Edits to a minibinder against a PadR domain protein

The target is a bacterial protein, the transcription regulator PadR N-terminal domain-containing protein.

Target sequence: MAEDKGLQKSTATTLVLVVLLDGARHGYDIAREVERRSENRLMFSHGTLYPVLYALEKSGDLESCWEQPIGERKRRVYALTDSGRREAEKAIAEWREFSTAMSKVIGANGHEQPA

Starting binder sequence: GPDDRYATPADFLQELLEIVPSERLVQVMGAYFDARERGESSPAEIVRKLRRDLAALPEVPESVKRRIIRRAERMAARQ

Folding the sequences together gives this model.
Amino acid sequence: MAEDKGLQKSTATTLVLVVLLDGARHGYDIAREVERRSENRLMFSHGTLYPVLYALEKSGDLESCWEQPIGERKRRVYALTDSGRREAEKAIAEWREFSTAMSKVIGANGHEQPA
Amino acid sequence: GPDDRYATPADFLQELLEIVPSERLVQVMGAYFDARERGESSPAEIVRKLRRDLAALPEVPESVKRRIIRRAERMAARQ
Repeated sequence: MAEDKGLQKSTATTLVLVVLLDGARHGYDIAREVERRSENRLMFSHGTLYPVLYALEKSGDLESCWEQPIGERKRRVYALTDSGRREAEKAIAEWREFSTAMSKVIGANGHEQPA
Repeated sequence: GPDDRYATPADFLQELLEIVPSERLVQVMGAYFDARERGESSPAEIVRKLRRDLAALPEVPESVKRRIIRRAERMAARQ
């Protein structure tokens, strides 16, 4: 519990939705893209990633299918539904609003860095 | 090997979910994958925990549990 460095579920949900706005990906690609964009500061555990994917598919925000390119092994590919796209846009707006609010509080003490 | 048709271990999980759509199974398998990747416990301890965790899932048929455990034991033996 105290040593779990995985993302909280709500944060992980937002990140999955956001990454999939750019197109369909299989699960490893979702996690790798988050790591790449965050310069390895945000990391998915399997115990976080896969329950999030499962819940989003059950809620209708994701859909998935099997893909097997010629000469390659079978893999599961995930994509946003129309509902998932709307949820991603809402999540982005909410994080931007939250980030702005946090920056105002932090900046009042002179801790905020401009860039 | 007999389970080589999947690109990743998590793809194996996705096939199981077509048989047993269970959020709890996803949670148990995710924790198992994390334990193997972290390597903090011996392979035998990881399999023992997986066996205990699966035993607590009555919605998962025994045949599916045996399939999971057999695969986990094969993977542990390769280390």

All structures and binding effects described here are computed predictions, not measurements.

Variant 1. Put simply, Q14I is predicted to make the binder hold the target less tightly. Gln14, in the binder's first helix, rests against the target's Trp66 and Arg76 and hydrogen-bonds to its Tyr78. Isoleucine keeps the packing but has no polar tip, so the lost bond is the likely cost. The starting design remains the incumbent.

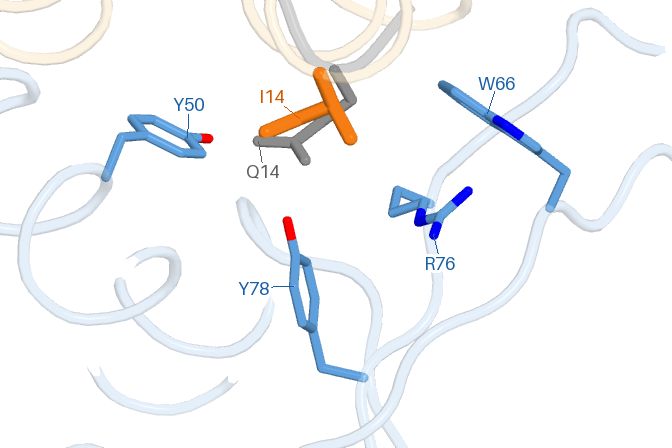
Q14I beside the target's Trp66, Arg76 and Tyr78, with the old side chain gray, the new one orange and target residues blue. In every panel, a dashed line is a polar contact in that particular model; only those that persist from model to model count as bonds in the text.

Variant 2. D34S seems to hurt modelled binding. Asp34, in the second helix, lies against the target's Ser45 and His46 and hydrogen-bonds to the backbone of His46 and Gly47. Serine, shorter and uncharged, only grazes this site. The binder's Glu37 picks up a bond to the His46 backbone, but its Ser22 loses a bond to the target's Tyr54, and its Val26 leaves Tyr50. The edit is dropped.

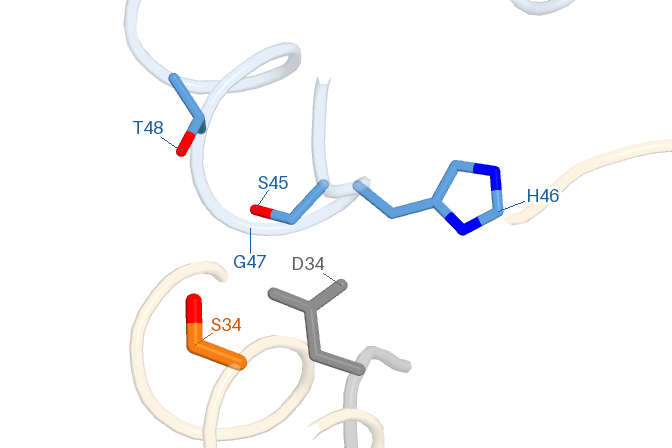
D34S with the target's Ser45, His46 and Gly47.

Variant 3. For predicted binding, S22A is very harmful. Ser22, in the loop between the first two helices, hydrogen-bonds through its backbone to the target's Tyr54. Alanine has the same backbone, yet this variant finds no reliable placement on the target. The serine hydroxyl may help shape the loop, though the contacts cannot establish that. Ser22 stays.

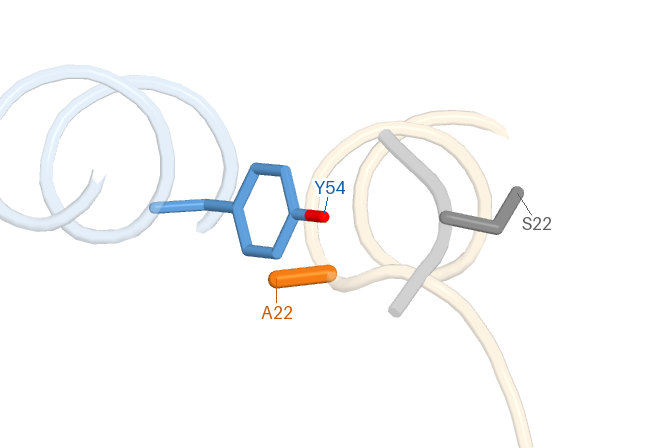
S22A near the target's Tyr54, with the variant laid onto the earlier design's pose.

Variant 4. G30L is expected to loosen the binder's grip. Gly30, in the second helix, just brushes the target's His46 and Gly47. With leucine there, the binder docks differently, and residue 30 lands on the target's Tyr54, Trp66 and Arg76. This suggests that the original arrangement has no room for a large side chain here. The incumbent stands.

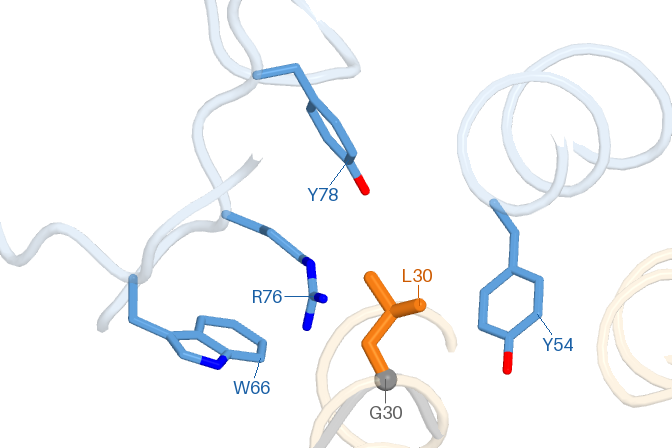
G30L with the target's Tyr54, Trp66 and Arg76, the old binder laid onto the new pose.

Variant 5. D4E seems not to matter for computed binding. Asp4, in the N-terminal loop, makes a backbone hydrogen bond to the target's Arg73. Glutamate holds no lasting contact, and the binder's Ala7 also comes off Arg73. These particular loop contacts apparently contribute little. The edit is not kept.

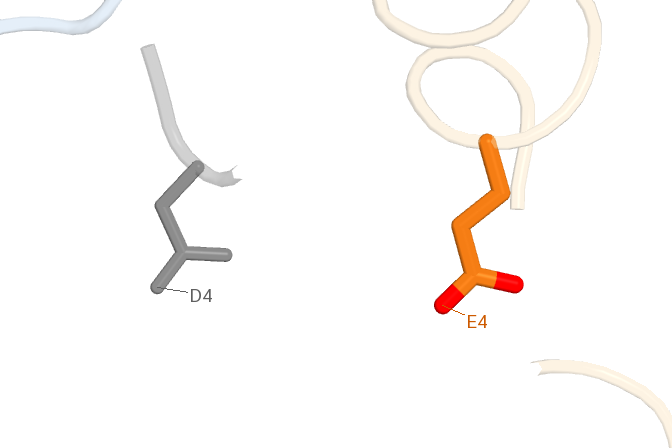
D4E with the old binder laid onto the new pose and no target residue close enough to draw.

Variant 6. For predicted binding, E15Q is inconsequential. Glu15, in the first helix, sits on the target's Trp66 and forms a salt bridge with its Lys74. Glutamine preserves the shape and the ring contact while giving up the charge pair, which therefore looks dispensable. The incumbent is unchanged.

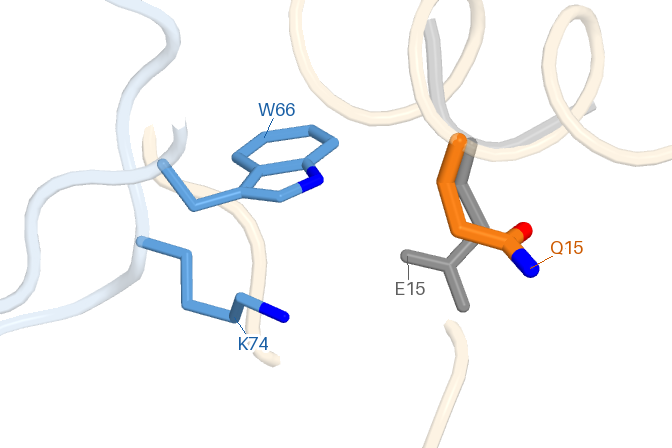
E15Q with the target's Trp66 and Lys74.

Variant 7. Put simply, V26I weakens the modelled hold on the target. Val26, in the second helix, nestles against the target's Tyr50, Pro51 and Tyr54. Isoleucine touches the same residues, but the bond from the binder's Ser22 to Tyr54 disappears. The extra carbon may push an already snug fit apart. Valine stays.

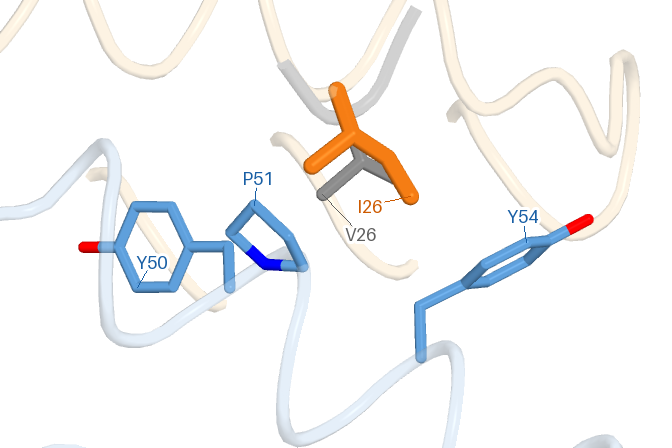
V26I with the target's Tyr50, Pro51 and Tyr54.

Variant 8. M29V seems to hurt predicted binding. Neither methionine nor valine at this second-helix position touches the target consistently, so the contacts offer no explanation. Valine is shorter and less suited to helices, and might disturb the binder's own fold. The edit is discarded.

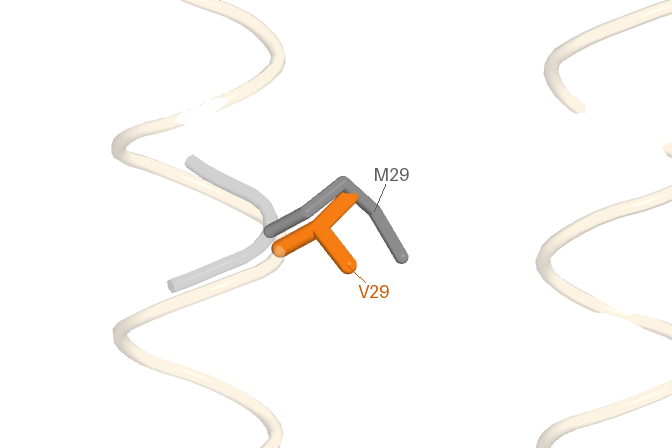
M29V, with no target residue close enough to draw.

Variant 9. For computed binding, E18M is harmful. Glu18, in the first helix, both leans on and hydrogen-bonds to the target's Trp66, and forms a salt bridge with its Arg76. Methionine retains only the packing, and a new contact between the binder's Tyr6 and Trp66 does not compensate. The carboxylate's polar interactions probably matter here. Glu18 stays.

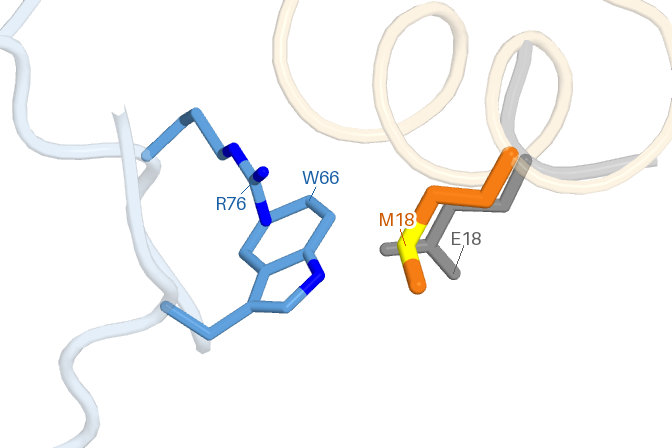
E18M with the target's Trp66 and Arg76.

Variant 10. E23I is predicted to leave the binder sticking about as well as before. Glu23, early in the second helix, pairs with the target's Lys9 and lies against its Tyr54. Isoleucine loses the salt bridge, keeps Tyr54 and adds Pro51. The exchange may be even, or neither contact may count for much. The edit is not adopted.

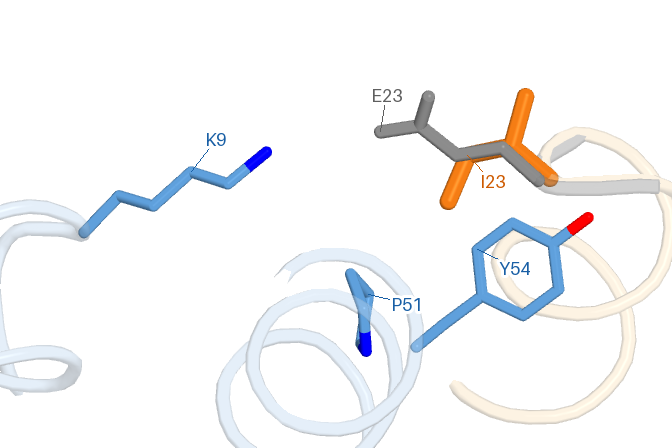
E23I with the target's Lys9, Pro51 and Tyr54.

Variant 11. D34L seems to hurt modelled binding badly. Leucine cannot replace the aspartate's hydrogen bonds to the target's His46 and Gly47 backbone, and it hardly reaches the surface. The binder's Glu37 and Tyr6 gain contacts, while its Ala7, Ser22 and Val26 lose some. Since both serine and leucine fare worse, the site probably wants the carboxylate itself. The incumbent stands.

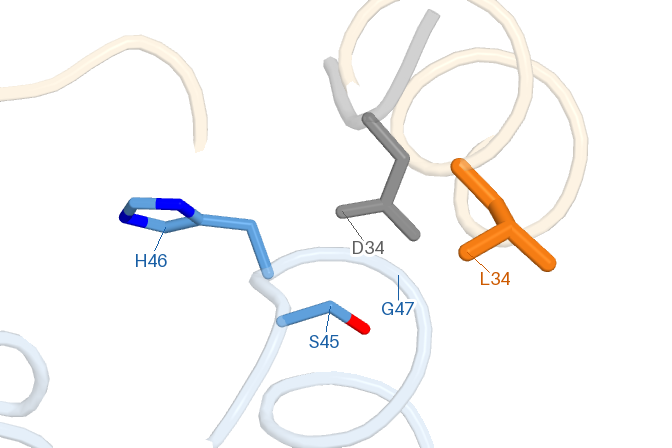
D34L with the target's Ser45, His46 and Gly47.

Variant 12. For predicted binding, A7Y makes little difference. Ala7, in the N-terminal loop, touches the target's Arg73 and shares a backbone-to-backbone hydrogen bond with its Lys74. Tyrosine stays against Arg73 but loses that bond. The ring appears to be accommodated without any net benefit, and the edit is set aside.

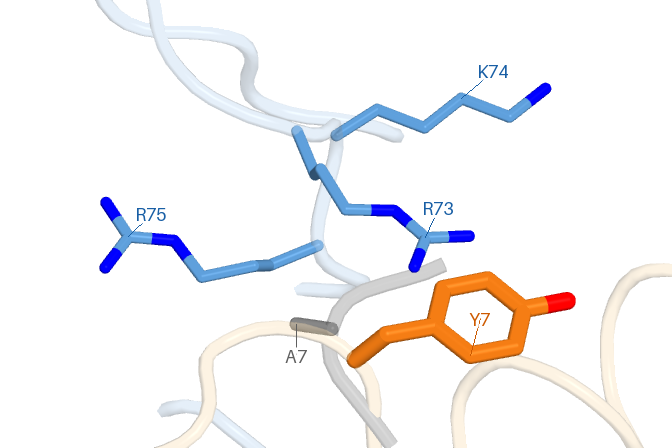
A7Y with the target's Arg73, Lys74 and Arg75.

Variant 13. Put simply, A7L is predicted to make the binder stick more tightly. Leucine also gives up alanine's bond to the target's Lys74, and only skims Arg73 and Lys74, while the binder's Tyr6 now settles against Arg73. The loop may be better seated, but the contacts do not clearly account for the gain. This variant becomes the incumbent.

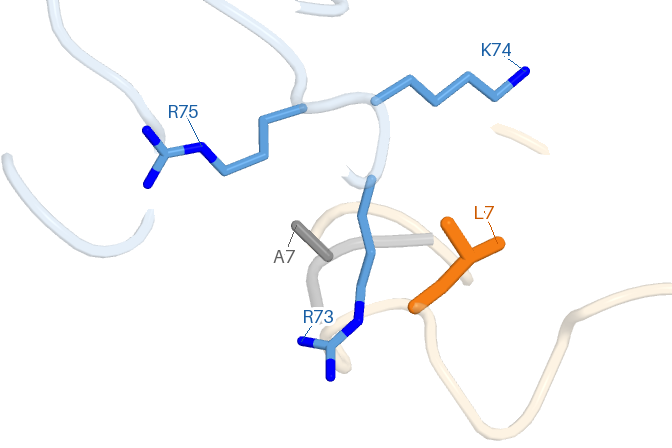
A7L with the target's Arg73, Lys74 and Arg75.

Variant 14. A10L seems to help computed binding. Ala10, in the first helix, touches the target's Tyr50 and hydrogen-bonds to it through the backbone. Leucine keeps both interactions and extends to the target's Gly27, Leu53 and Tyr78, and the binder's Gln14 now packs against Tyr78 too. The larger side chain likely fills a mostly nonpolar pocket that alanine leaves open. The incumbent now carries A7L/A10L.

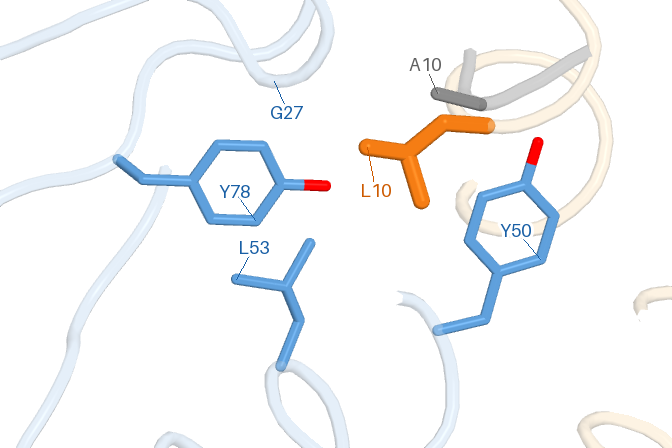
A10L with the target's Gly27, Tyr50, Leu53 and Tyr78.

Variant 15. For predicted binding, D11G is very harmful. Asp11, in the first helix, lies against the target's Trp66 and Arg75 and hydrogen-bonds to the Arg76 backbone. Glycine keeps only a faint touch on Trp66, and the binder's Gln14 stops packing against Tyr78. Losing this anchor is the likely cause, although glycine may also destabilize the helix. Asp11 stays.

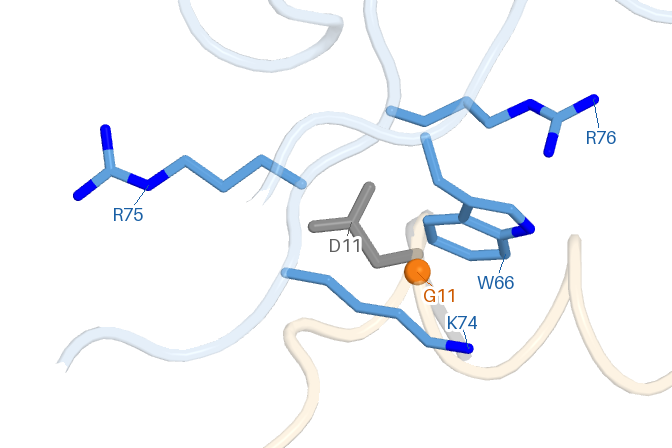
D11G with the target's Trp66, Arg75 and Arg76.

Variant 16. P9L is expected to make the binder stick far less tightly. Proline and leucine alike make only glancing contact with the target's Tyr50, but the binder's Tyr6 loses a backbone hydrogen bond to the target's Arg73. That alone hardly explains so large an effect. Proline may fix the start of the first helix and orient the preceding loop. The edit is dropped.

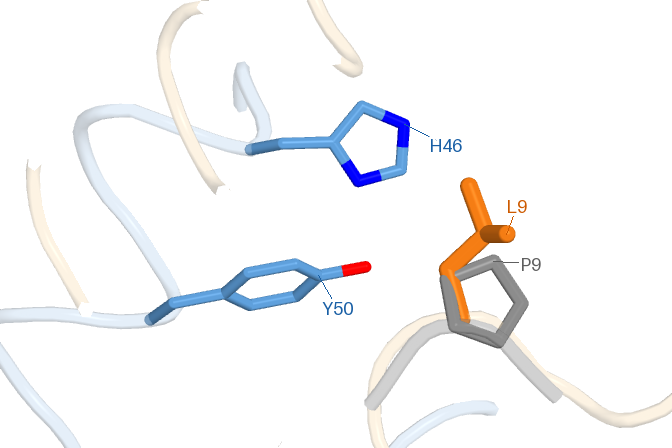
P9L with the target's His46 and Tyr50.

Variant 17. G30R seems to hurt modelled binding severely. Where glycine lightly touches the target's His46, Gly47 and Tyr50, arginine presses on Gly47 and Pro51 and hydrogen-bonds to the Gly47 backbone. Elsewhere, the binder's Leu10 trades the target's Tyr78 for Tyr28, Glu15 stops packing on the target's Lys74, and Asp34 comes off its Ser45. As with leucine, bulk here appears to displace the binder, despite the new contacts. Gly30 stays.

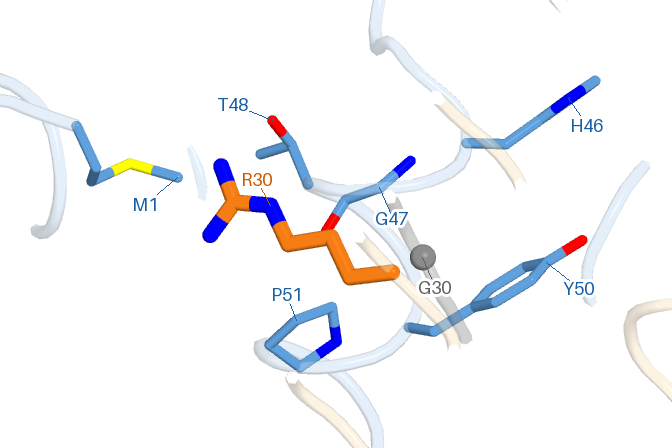
G30R with the target's His46, Gly47, Tyr50 and Pro51.

Variant 18. For predicted binding, F33L is inconsequential. Phe33, in the second helix, covers the target's His46 and Tyr50, and leucine reaches both as well. Nonpolar bulk seems sufficient, with no evident need for an aromatic ring. The incumbent is retained.

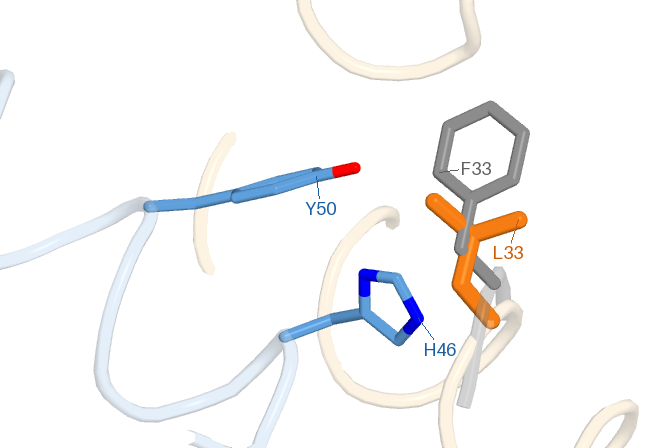
F33L with the target's His46 and Tyr50.

The best design overall is A7L/A10L, with a confidently modelled interface and predicted binding far better than that of the starting design.

Final binder sequence: GPDDRYLTPLDFLQELLEIVPSERLVQVMGAYFDARERGESSPAEIVRKLRRDLAALPEVPESVKRRIIRRAERMAARQ

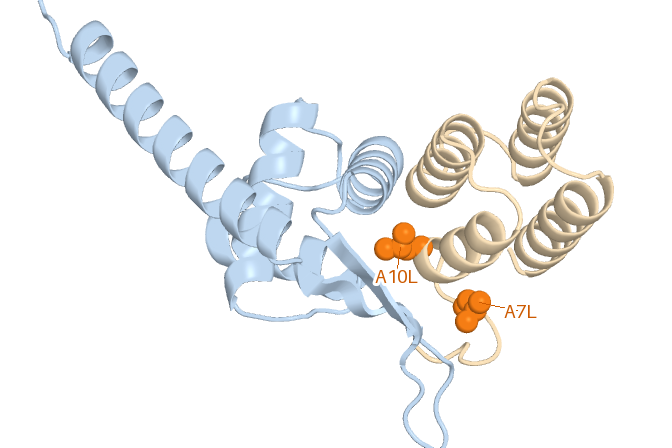
The final complex, with the target pale blue, the binder pale orange and the side chains changed by A7L/A10L as orange spheres.

Against this target, the predictions favor close nonpolar packing around its Tyr50, supported by polar anchors on either side. Leucine at binder position 10 occupies the pocket formed by the target's Gly27, Tyr50, Leu53 and Tyr78. Valine at 26 suits the target's Tyr50, Pro51 and Tyr54 better than the larger isoleucine, while position 33 accepts phenylalanine or leucine. At loop position 7, leucine is preferred to alanine or tyrosine, for unclear reasons.

The favored anchors are the binder's Asp11, Gln14 and Glu18, facing the target's Trp66, Arg76 and Tyr78, and its Asp34, facing the backbone of the target's His46 and Gly47. The salt bridges from binder positions 15 and 23 appear more negotiable, and position 4 tolerates either acidic residue.

The predictions argue against stripping the anchors of their hydrogen-bonding groups or putting a large side chain at binder position 30. They also favor keeping the binder's Pro9, Ser22 and Met29, which may matter through its shape more than through side-chain contact with the target.